Q: The target is a TfoX N-terminal domain-containing protein from Bacteroidota, or possibly one domain of it, and the binder is a 78-residue minibinder.

Target sequence: MAINQSQLDFIIDQLDGIGEFTHKRMFGGVGFFKDGIMFALLGNGIFNLRVDETNQEDFSAYGMKRFLATEEKKGLPYYEVPVDILEDKDQLTEWALKAFEVAVINKKK

Starting binder: GEEEEEEKSELVREIKEKIKKIKEKLKEKGRYDEGEFWGRIHYLQGLVKYRIDEDLEELKRALKEVEAFEEEVDKLLQ

Folding the sequences together gives this model.
Amino acid sequence: MAINQSQLDFIIDQLDGIGEFTHKRMFGGVGFFKDGIMFALLGNGIFNLRVDETNQEDFSAYGMKRFLATEEKKGLPYYEVPVDILEDKDQLTEWALKAFEVAVINKKK
Amino acid sequence: GEEEEEEKSELVREIKEKIKKIKEKLKEKGRYDEGEFWGRIHYLQGLVKYRIDEDLEELKRALKEVEAFEEEVDKLLQ
């Protein structure tokens, strides 16, 4: 199993301010869902939030990278959450709820 | 070697076909737009797109997860 349970438990606890959500193991990682819509993922030991052009700069300003990006490929529309944000429940709640809004707007493509 | 590359190619083809079938089944039943299924398919499609040439063991794991997902979807749509 590639998932660190202590890391997962920490992330779940840090997200308690967003209200009800679920999580599900998905090939080597964990998907996080609110109202049935995926807004976050834990992949390769890295916690990521859903992005688009409205919130992506917040992440890149911290030097964070897009999940599965390579020099040749853009990767998935999820960015690594900076440790400073992840460890601050209030800020994480703000960023995660925005990611959920982004996910709602961009679903069905 | 050449045998390993052929096995990888076969796995890639099988994974892509299964993902396509799962997507089609969900669309036919009007369930593809549900965020859980959309998100899981999007994640799997990304893994295939960005990781396909990684290594044989990763492809085997991907196939197992796609097979488990296919089984889950079939059960749900009964």

What does the site look like?

A: It spans target strands bearing K24, M26, F33, M38 and L41, and loops bearing F27, F67, L68, L76 and several lysines. All structures and outcomes here are computed, not measured. The starting binder has no reliable placement on the target.

Q: Trial 1 changes R to Q at position 40 and Y to F at position 43, both in helix 2. What happens?

A: The pair is expected to help, and it becomes the incumbent, the best design so far. The binder now settles, with Q40 against the target's M26 and F33, and F43 among its M26, M38, L41 and L76. Shedding a charge and a hydroxyl plausibly suits this greasy surface, though neither substitution is tested alone.

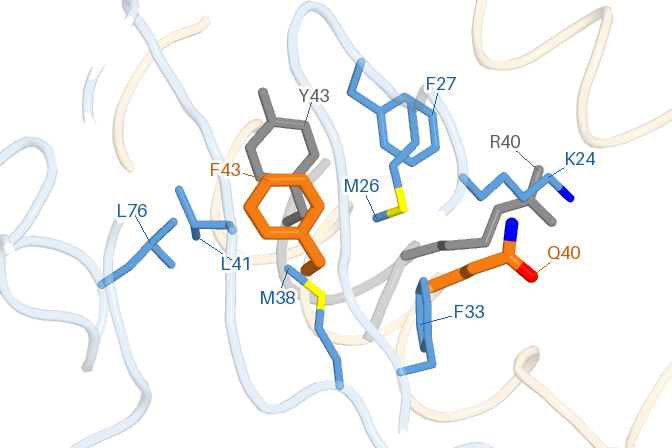
R to Q at position 40 and Y to F at position 43 near target M26, F33 and L41, with old side chains gray, new ones orange and target residues blue. Here and below, any dashes link polar atoms that lie close in one sampled model; a bond that most other predictions lack is treated as absent in the text.

Q: Trial 2 puts Y for E at position 36, in helix 2. How does it fare?

A: It is expected to hurt and is dropped. E36 hydrogen-bonds to target T22 and rests against target F33 and G36. With tyrosine the placement becomes uncertain, perhaps because this design relies on that hydrogen bond.

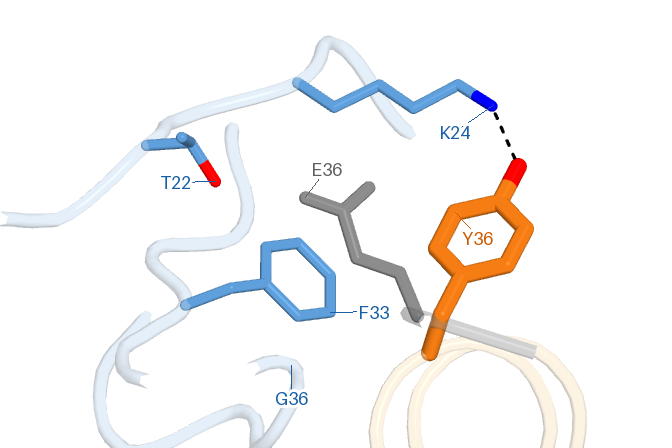
E to Y at position 36, with target T22, F33 and G36.

Q: What about trial 3, E to R at position 36 with E to L at position 72, in helix 3?

A: This is expected to hurt badly, so the incumbent stays. E36's contacts and E72's salt bridge to target K24 give way to an unsettled complex. Removing acids and adding a positive charge near a lysine may be unfavorable, but the effects cannot be separated.

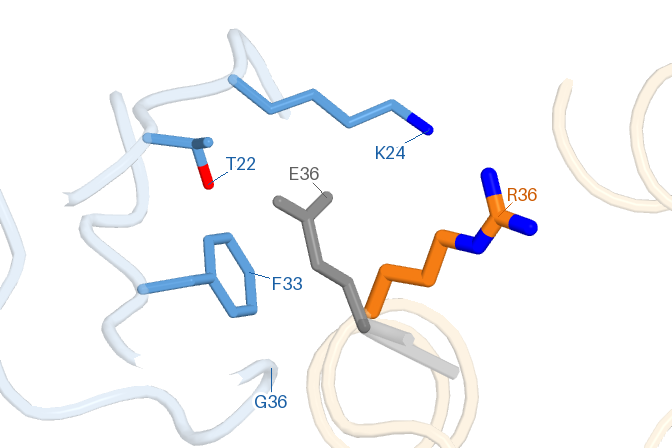
E to R at position 36, overlaid on the earlier pose, with target T22, K24 and F33.

Q: Trial 4 makes G to I at position 39 and F to Y at position 43, in helix 2. The result?

A: The pair is expected to hurt and is discarded. G39 only grazes target F33 and M38, F43 sits in its hydrophobic patch, and the variant has no dependable fit. Isoleucine could crowd the surface, or the restored hydroxyl could be costly to bury.

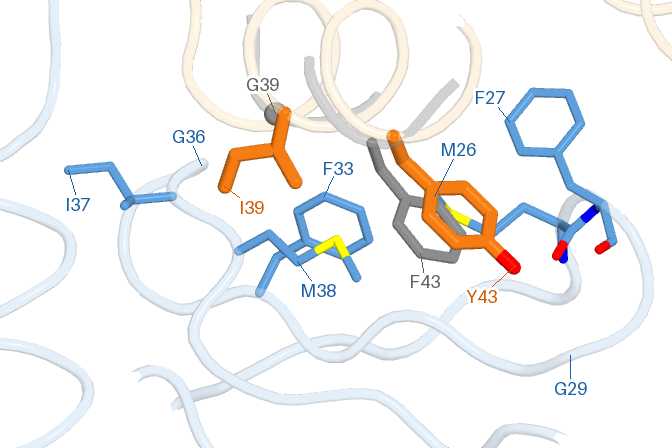
G to I at position 39 and F to Y at position 43, overlaid on the earlier pose, with target M26, F33 and M38.

Q: Trial 5 has W to N at position 38, in helix 2, and E to D at position 65, in helix 3. What follows?

A: Together they are expected to help, and both are kept. Like the tryptophan, N38 touches target K107, but it adds a hydrogen bond to the backbone of target K108. D65 stays against target F27 while losing glutamate's backbone hydrogen bonds to F27 and G28. Binder Y32, D33 and Q40 also gain contacts with target lysines, so the credit is unclear.

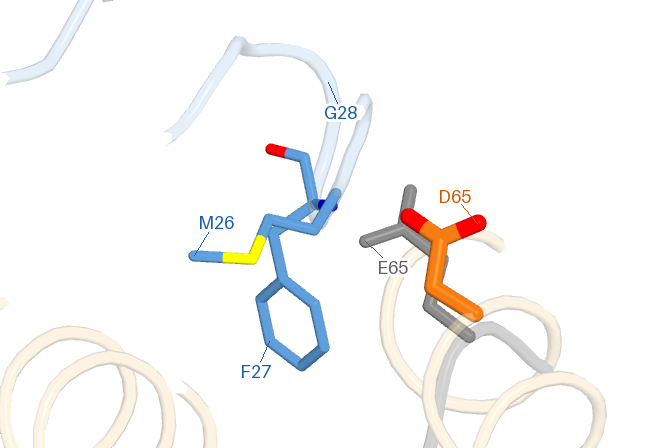
E to D at position 65, with target M26, F27 and G28.

Q: And trial 6, A to L at position 62, in helix 3?

A: Leucine is expected to help greatly and joins the incumbent. Both side chains touch target F27, but the larger one probably covers the ring better. Binder F43 now reaches target F27 and F67, and the backbone of binder K49 bonds to target K73, although contacts with target K107 and F33 slip away.

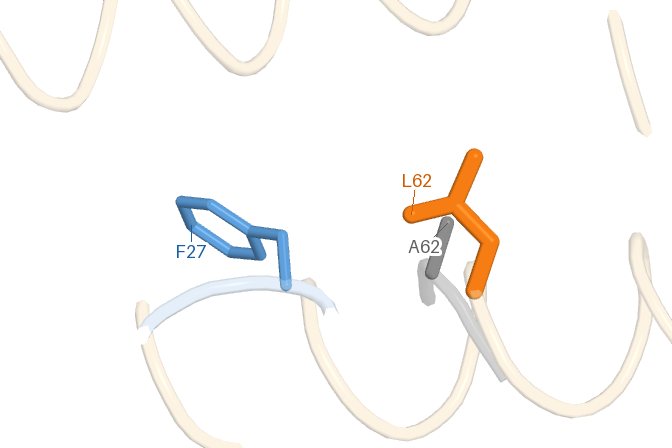
A to L at position 62, with target F27.

Q: Trial 7 is E to N at position 34, in a binder loop. Does it matter?

A: It is expected to help and is carried forward. Glutamate brushes target K107, and asparagine brushes K107 and I37, which explains little. The benefit may be indirect: binder Y32 and N38 gain hydrogen bonds to the target backbone at K109 and N106, and binder D33 meets target K108.

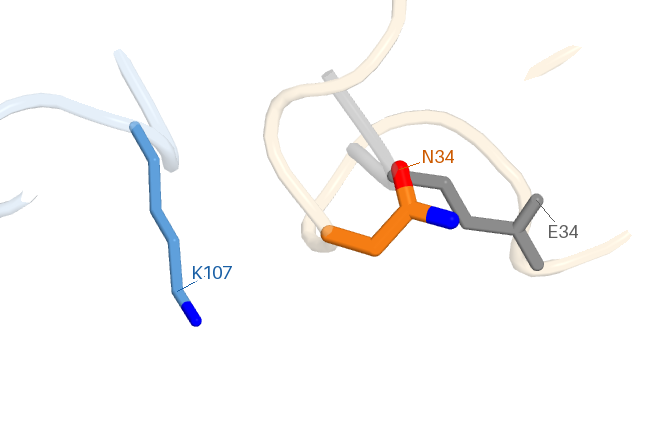
E to N at position 34, with target K107.

Q: Trial 8 combines D to K at position 33, in that loop, with L to R at position 44, in helix 2. What is predicted?

A: The combination is expected to hurt severely and is rejected. D33 lies against target K108 and L44 against target F27, whereas the variant finds no firm position. Lysine facing lysine and a charge beside the aromatic ring are both plausible causes.

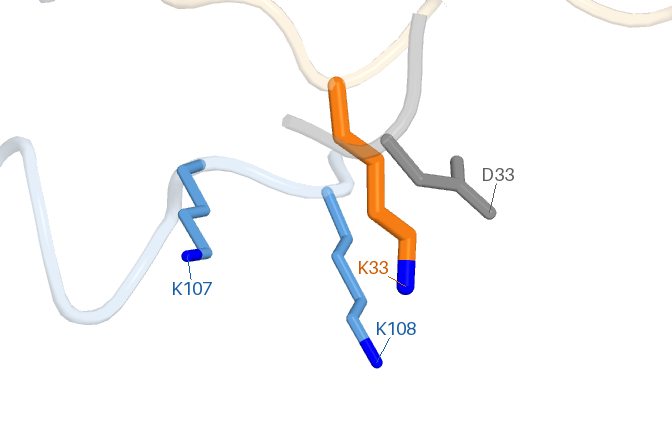
D to K at position 33, overlaid on the earlier pose, with target K107 and K108.

Q: In trial 9, it is Y to F at position 32, in the same loop, and E to T at position 72. How does that go?

A: These are expected to hurt a great deal, and neither stays. Y32's contact and backbone hydrogen bond with target K109 disappear, as does E72's salt bridge to target K24. Neither replacement holds a lasting contact, and a new bridge from binder E36 to that lysine apparently cannot compensate.

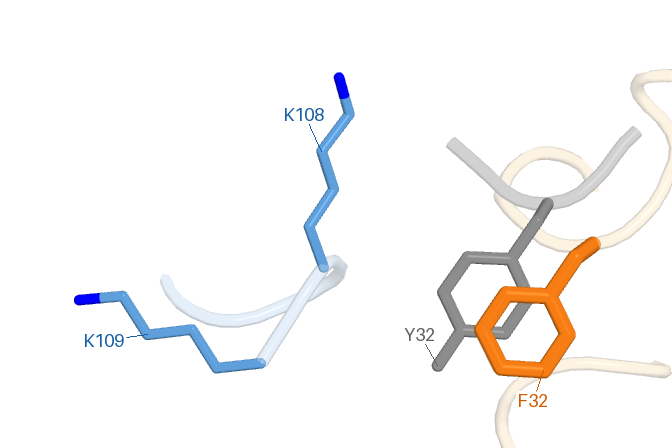
Y to F at position 32, with target K108 and K109.

Q: What of trial 10, D to Q at position 65?

A: It is expected to make little difference, so aspartate remains. Either residue leans on target F27, suggesting that the charge is dispensable. Binder Q40 loses a hydrogen bond to target K24 without evident cost.

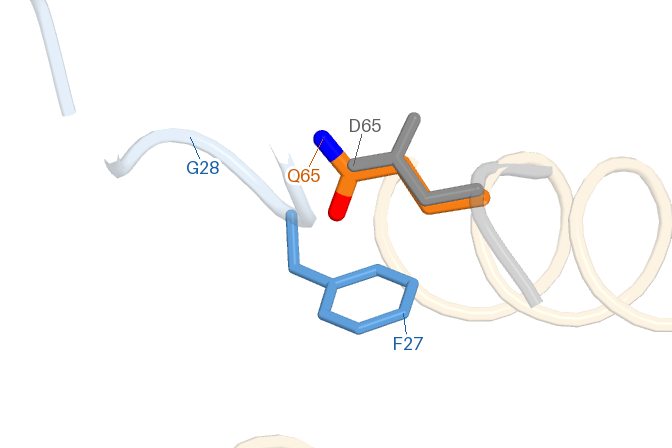
D to Q at position 65, with target F27 and G28.

Q: Trial 11 brings Y to W at position 50, in helix 2, and R to H at position 61, in helix 3. What comes of it?

A: The incumbent holds, as the pair is expected to hurt. W50 keeps tyrosine's contacts with target L68, K73, G75 and L76, adding K74 and a backbone hydrogen bond to K73. Position 61 has no persistent contact either way. Binder Y32, D33 and N38 lose interactions with the target's tail, so the bulkier ring may shift the binder.

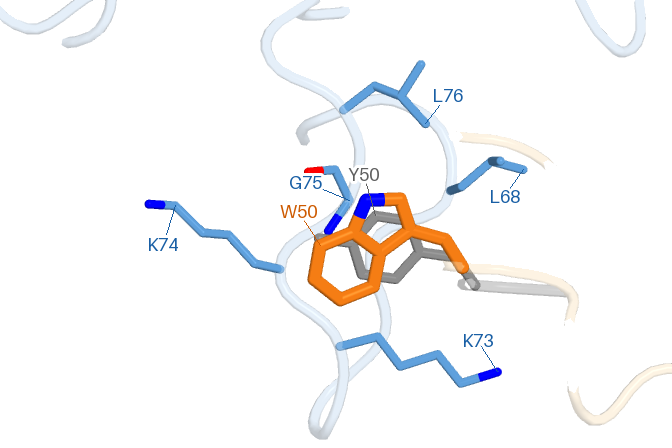
Y to W at position 50, with target L68, K73, G75 and L76.

Q: Trial 12 is N to D at position 38. What does that do?

A: Aspartate is expected to hurt sharply and is not adopted. N38 hydrogen-bonds to the target backbone at N106 and K107, while D38 merely touches target K108. Binder Y32 and D33 also lose their hold on the tail. An acid might seem suited to these lysines, but it cannot donate hydrogen bonds to backbone carbonyls as an amide can, which may explain the loss.

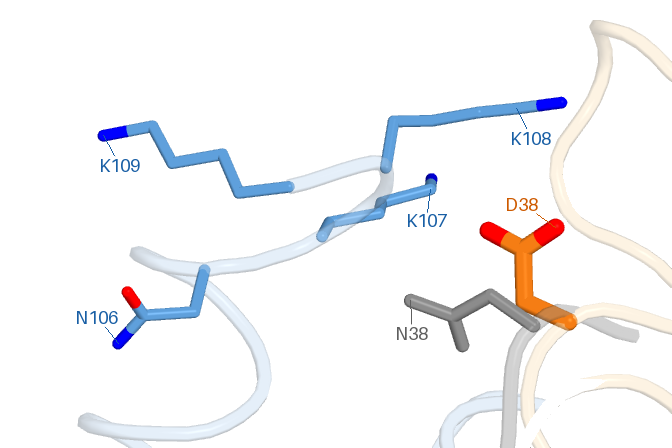
N to D at position 38, with target N106, K107 and K108.

Q: Trial 13 pairs Y to F at position 32 with E to R at position 36. Where does that land?

A: It is expected to hurt heavily, leaving the incumbent unchanged. F32 again gives up tyrosine's hold on target K109. R36 skims target F33 and G36, as glutamate does by now, and binder N38 loses its bond to target N106. Either substitution could be responsible.

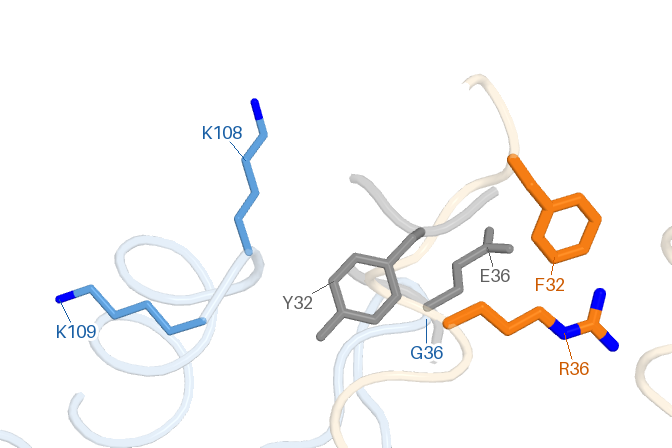
Y to F at position 32 and E to R at position 36, with target G36, K108 and K109.

Q: And E to K at position 36, in trial 14?

A: Lysine is expected to hurt substantially and is set aside. Glutamate's faint contacts give way to a backbone-to-backbone hydrogen bond with target G36, while binder N38 loses its bond to target N106. Together with the arginine variants, this suggests that positive charge here suits the lysine-rich site poorly.

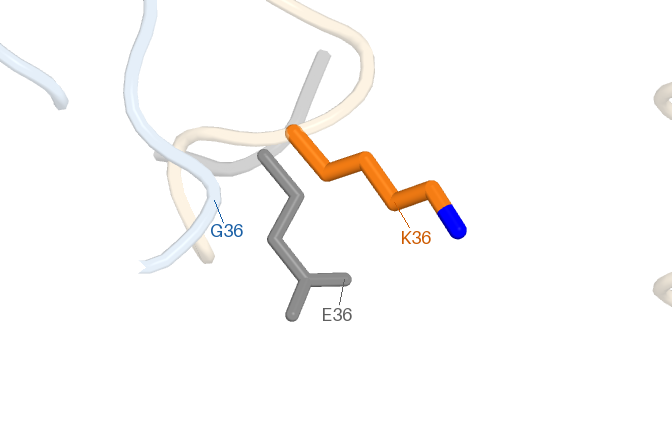
E to K at position 36, with target G36.

Q: Trial 15 makes R to D at position 51, in the loop after helix 2. What is the effect?

A: It is expected neither to help nor to hurt appreciably, and arginine stays. R51 rests on target L68, while aspartate makes no stable contact, so that interaction seems peripheral.

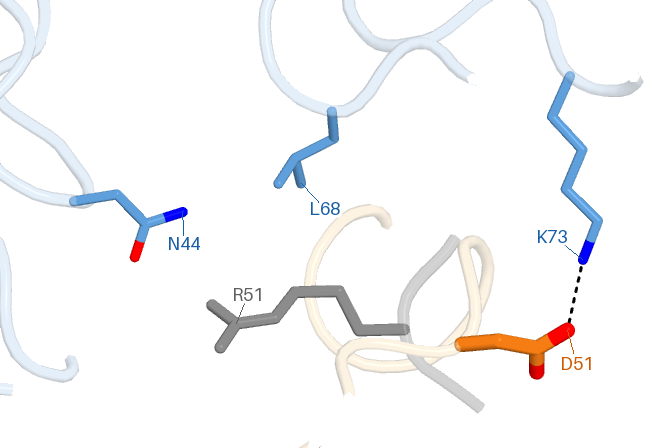
R to D at position 51, with target N44, L68 and K73.

Q: Trial 16 returns to E to Y at position 36. What happens on this incumbent?

A: This time it is expected to help, and it is kept. Where glutamate only skims target F33 and G36, tyrosine nestles against both and bonds backbone to backbone with G36. Binder G35 similarly pairs with target M38, though binder Y32 releases target K109 and binder N38 releases target N106. Unlike in trial 2, glutamate has no bond to target T22 to lose, which may explain the reversal.

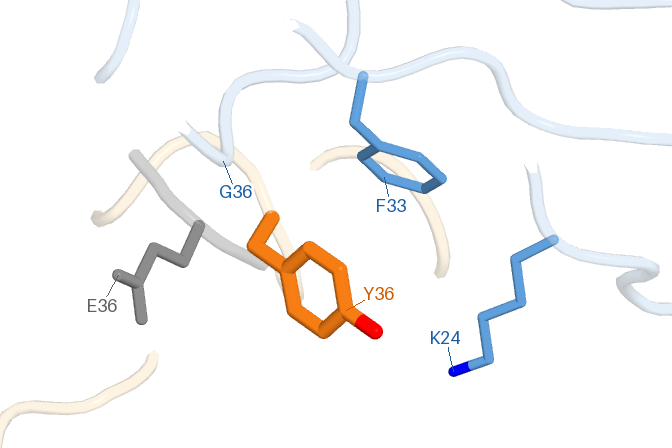
E to Y at position 36, with target K24, F33 and G36.

Q: Trial 17 changes H to M at position 42 and L to E at position 47, both in helix 2. How do they do?

A: They are expected to hurt markedly and are not retained. H42 grazes target L76 and K109, whereas methionine sits against L76 and P77. L47 lightly touches target F27 and L68, and glutamate lightly touches F67 and L68. Binder V66 also leaves target F27. A charge beside hydrophobic residues may be the problem, but it is not tested separately.

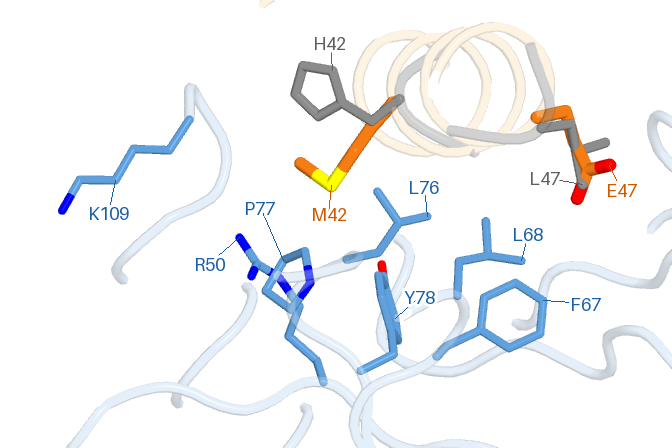
H to M at position 42 and L to E at position 47, with target F67, L68, L76 and P77.

Q: Which design is best overall?

A: The one from trial 16, carrying N34, Y36, N38, Q40, F43, L62 and D65. It is predicted to be far better than the start, with a confidently modelled interface.

Its sequence: GEEEEEEKSELVREIKEKIKKIKEKLKEKGRYDNGYFNGQIHFLQGLVKYRIDEDLEELKRLLKDVEAFEEEVDKLLQ

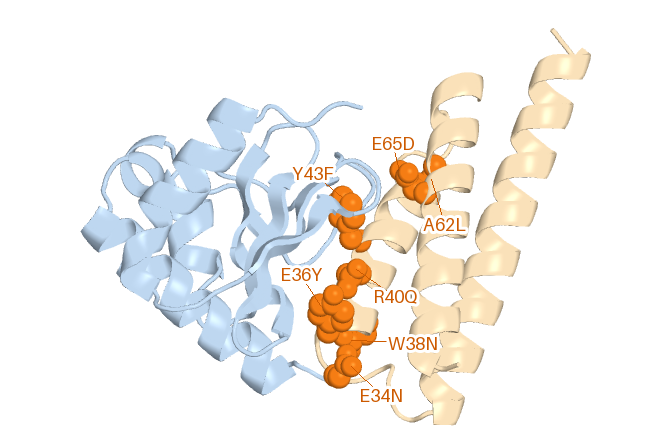
The final complex, with the target pale blue, the binder pale orange and side chains that differ from the start as orange spheres.

Q: What does this target want from a binder?

A: The predictions favor hydrophobic cover for target F27, supplied by binder F43, L44, L62, V66 and F69, with D or Q tolerated at position 65. Binder F43 also reaches target M26, L41 and F67, and binder Y50 lies along target L68, K73 and G75. Tyrosine at position 36 suits target F33 and G36, though only in the later design.

Polar partners complete the interface: binder Q40 and E72 for target K24, binder D33 beside target K108, and a neutral amide at position 38 for the tail's backbone. The predictions disfavor positive charge at position 36 and aspartate at 38. Less certainly, since these come only in pairs, they argue against lysine at 33, charges at 44 or 47, phenylalanine at 32, extra bulk at 39 or 50, tyrosine at 43 and removing the acid at 72.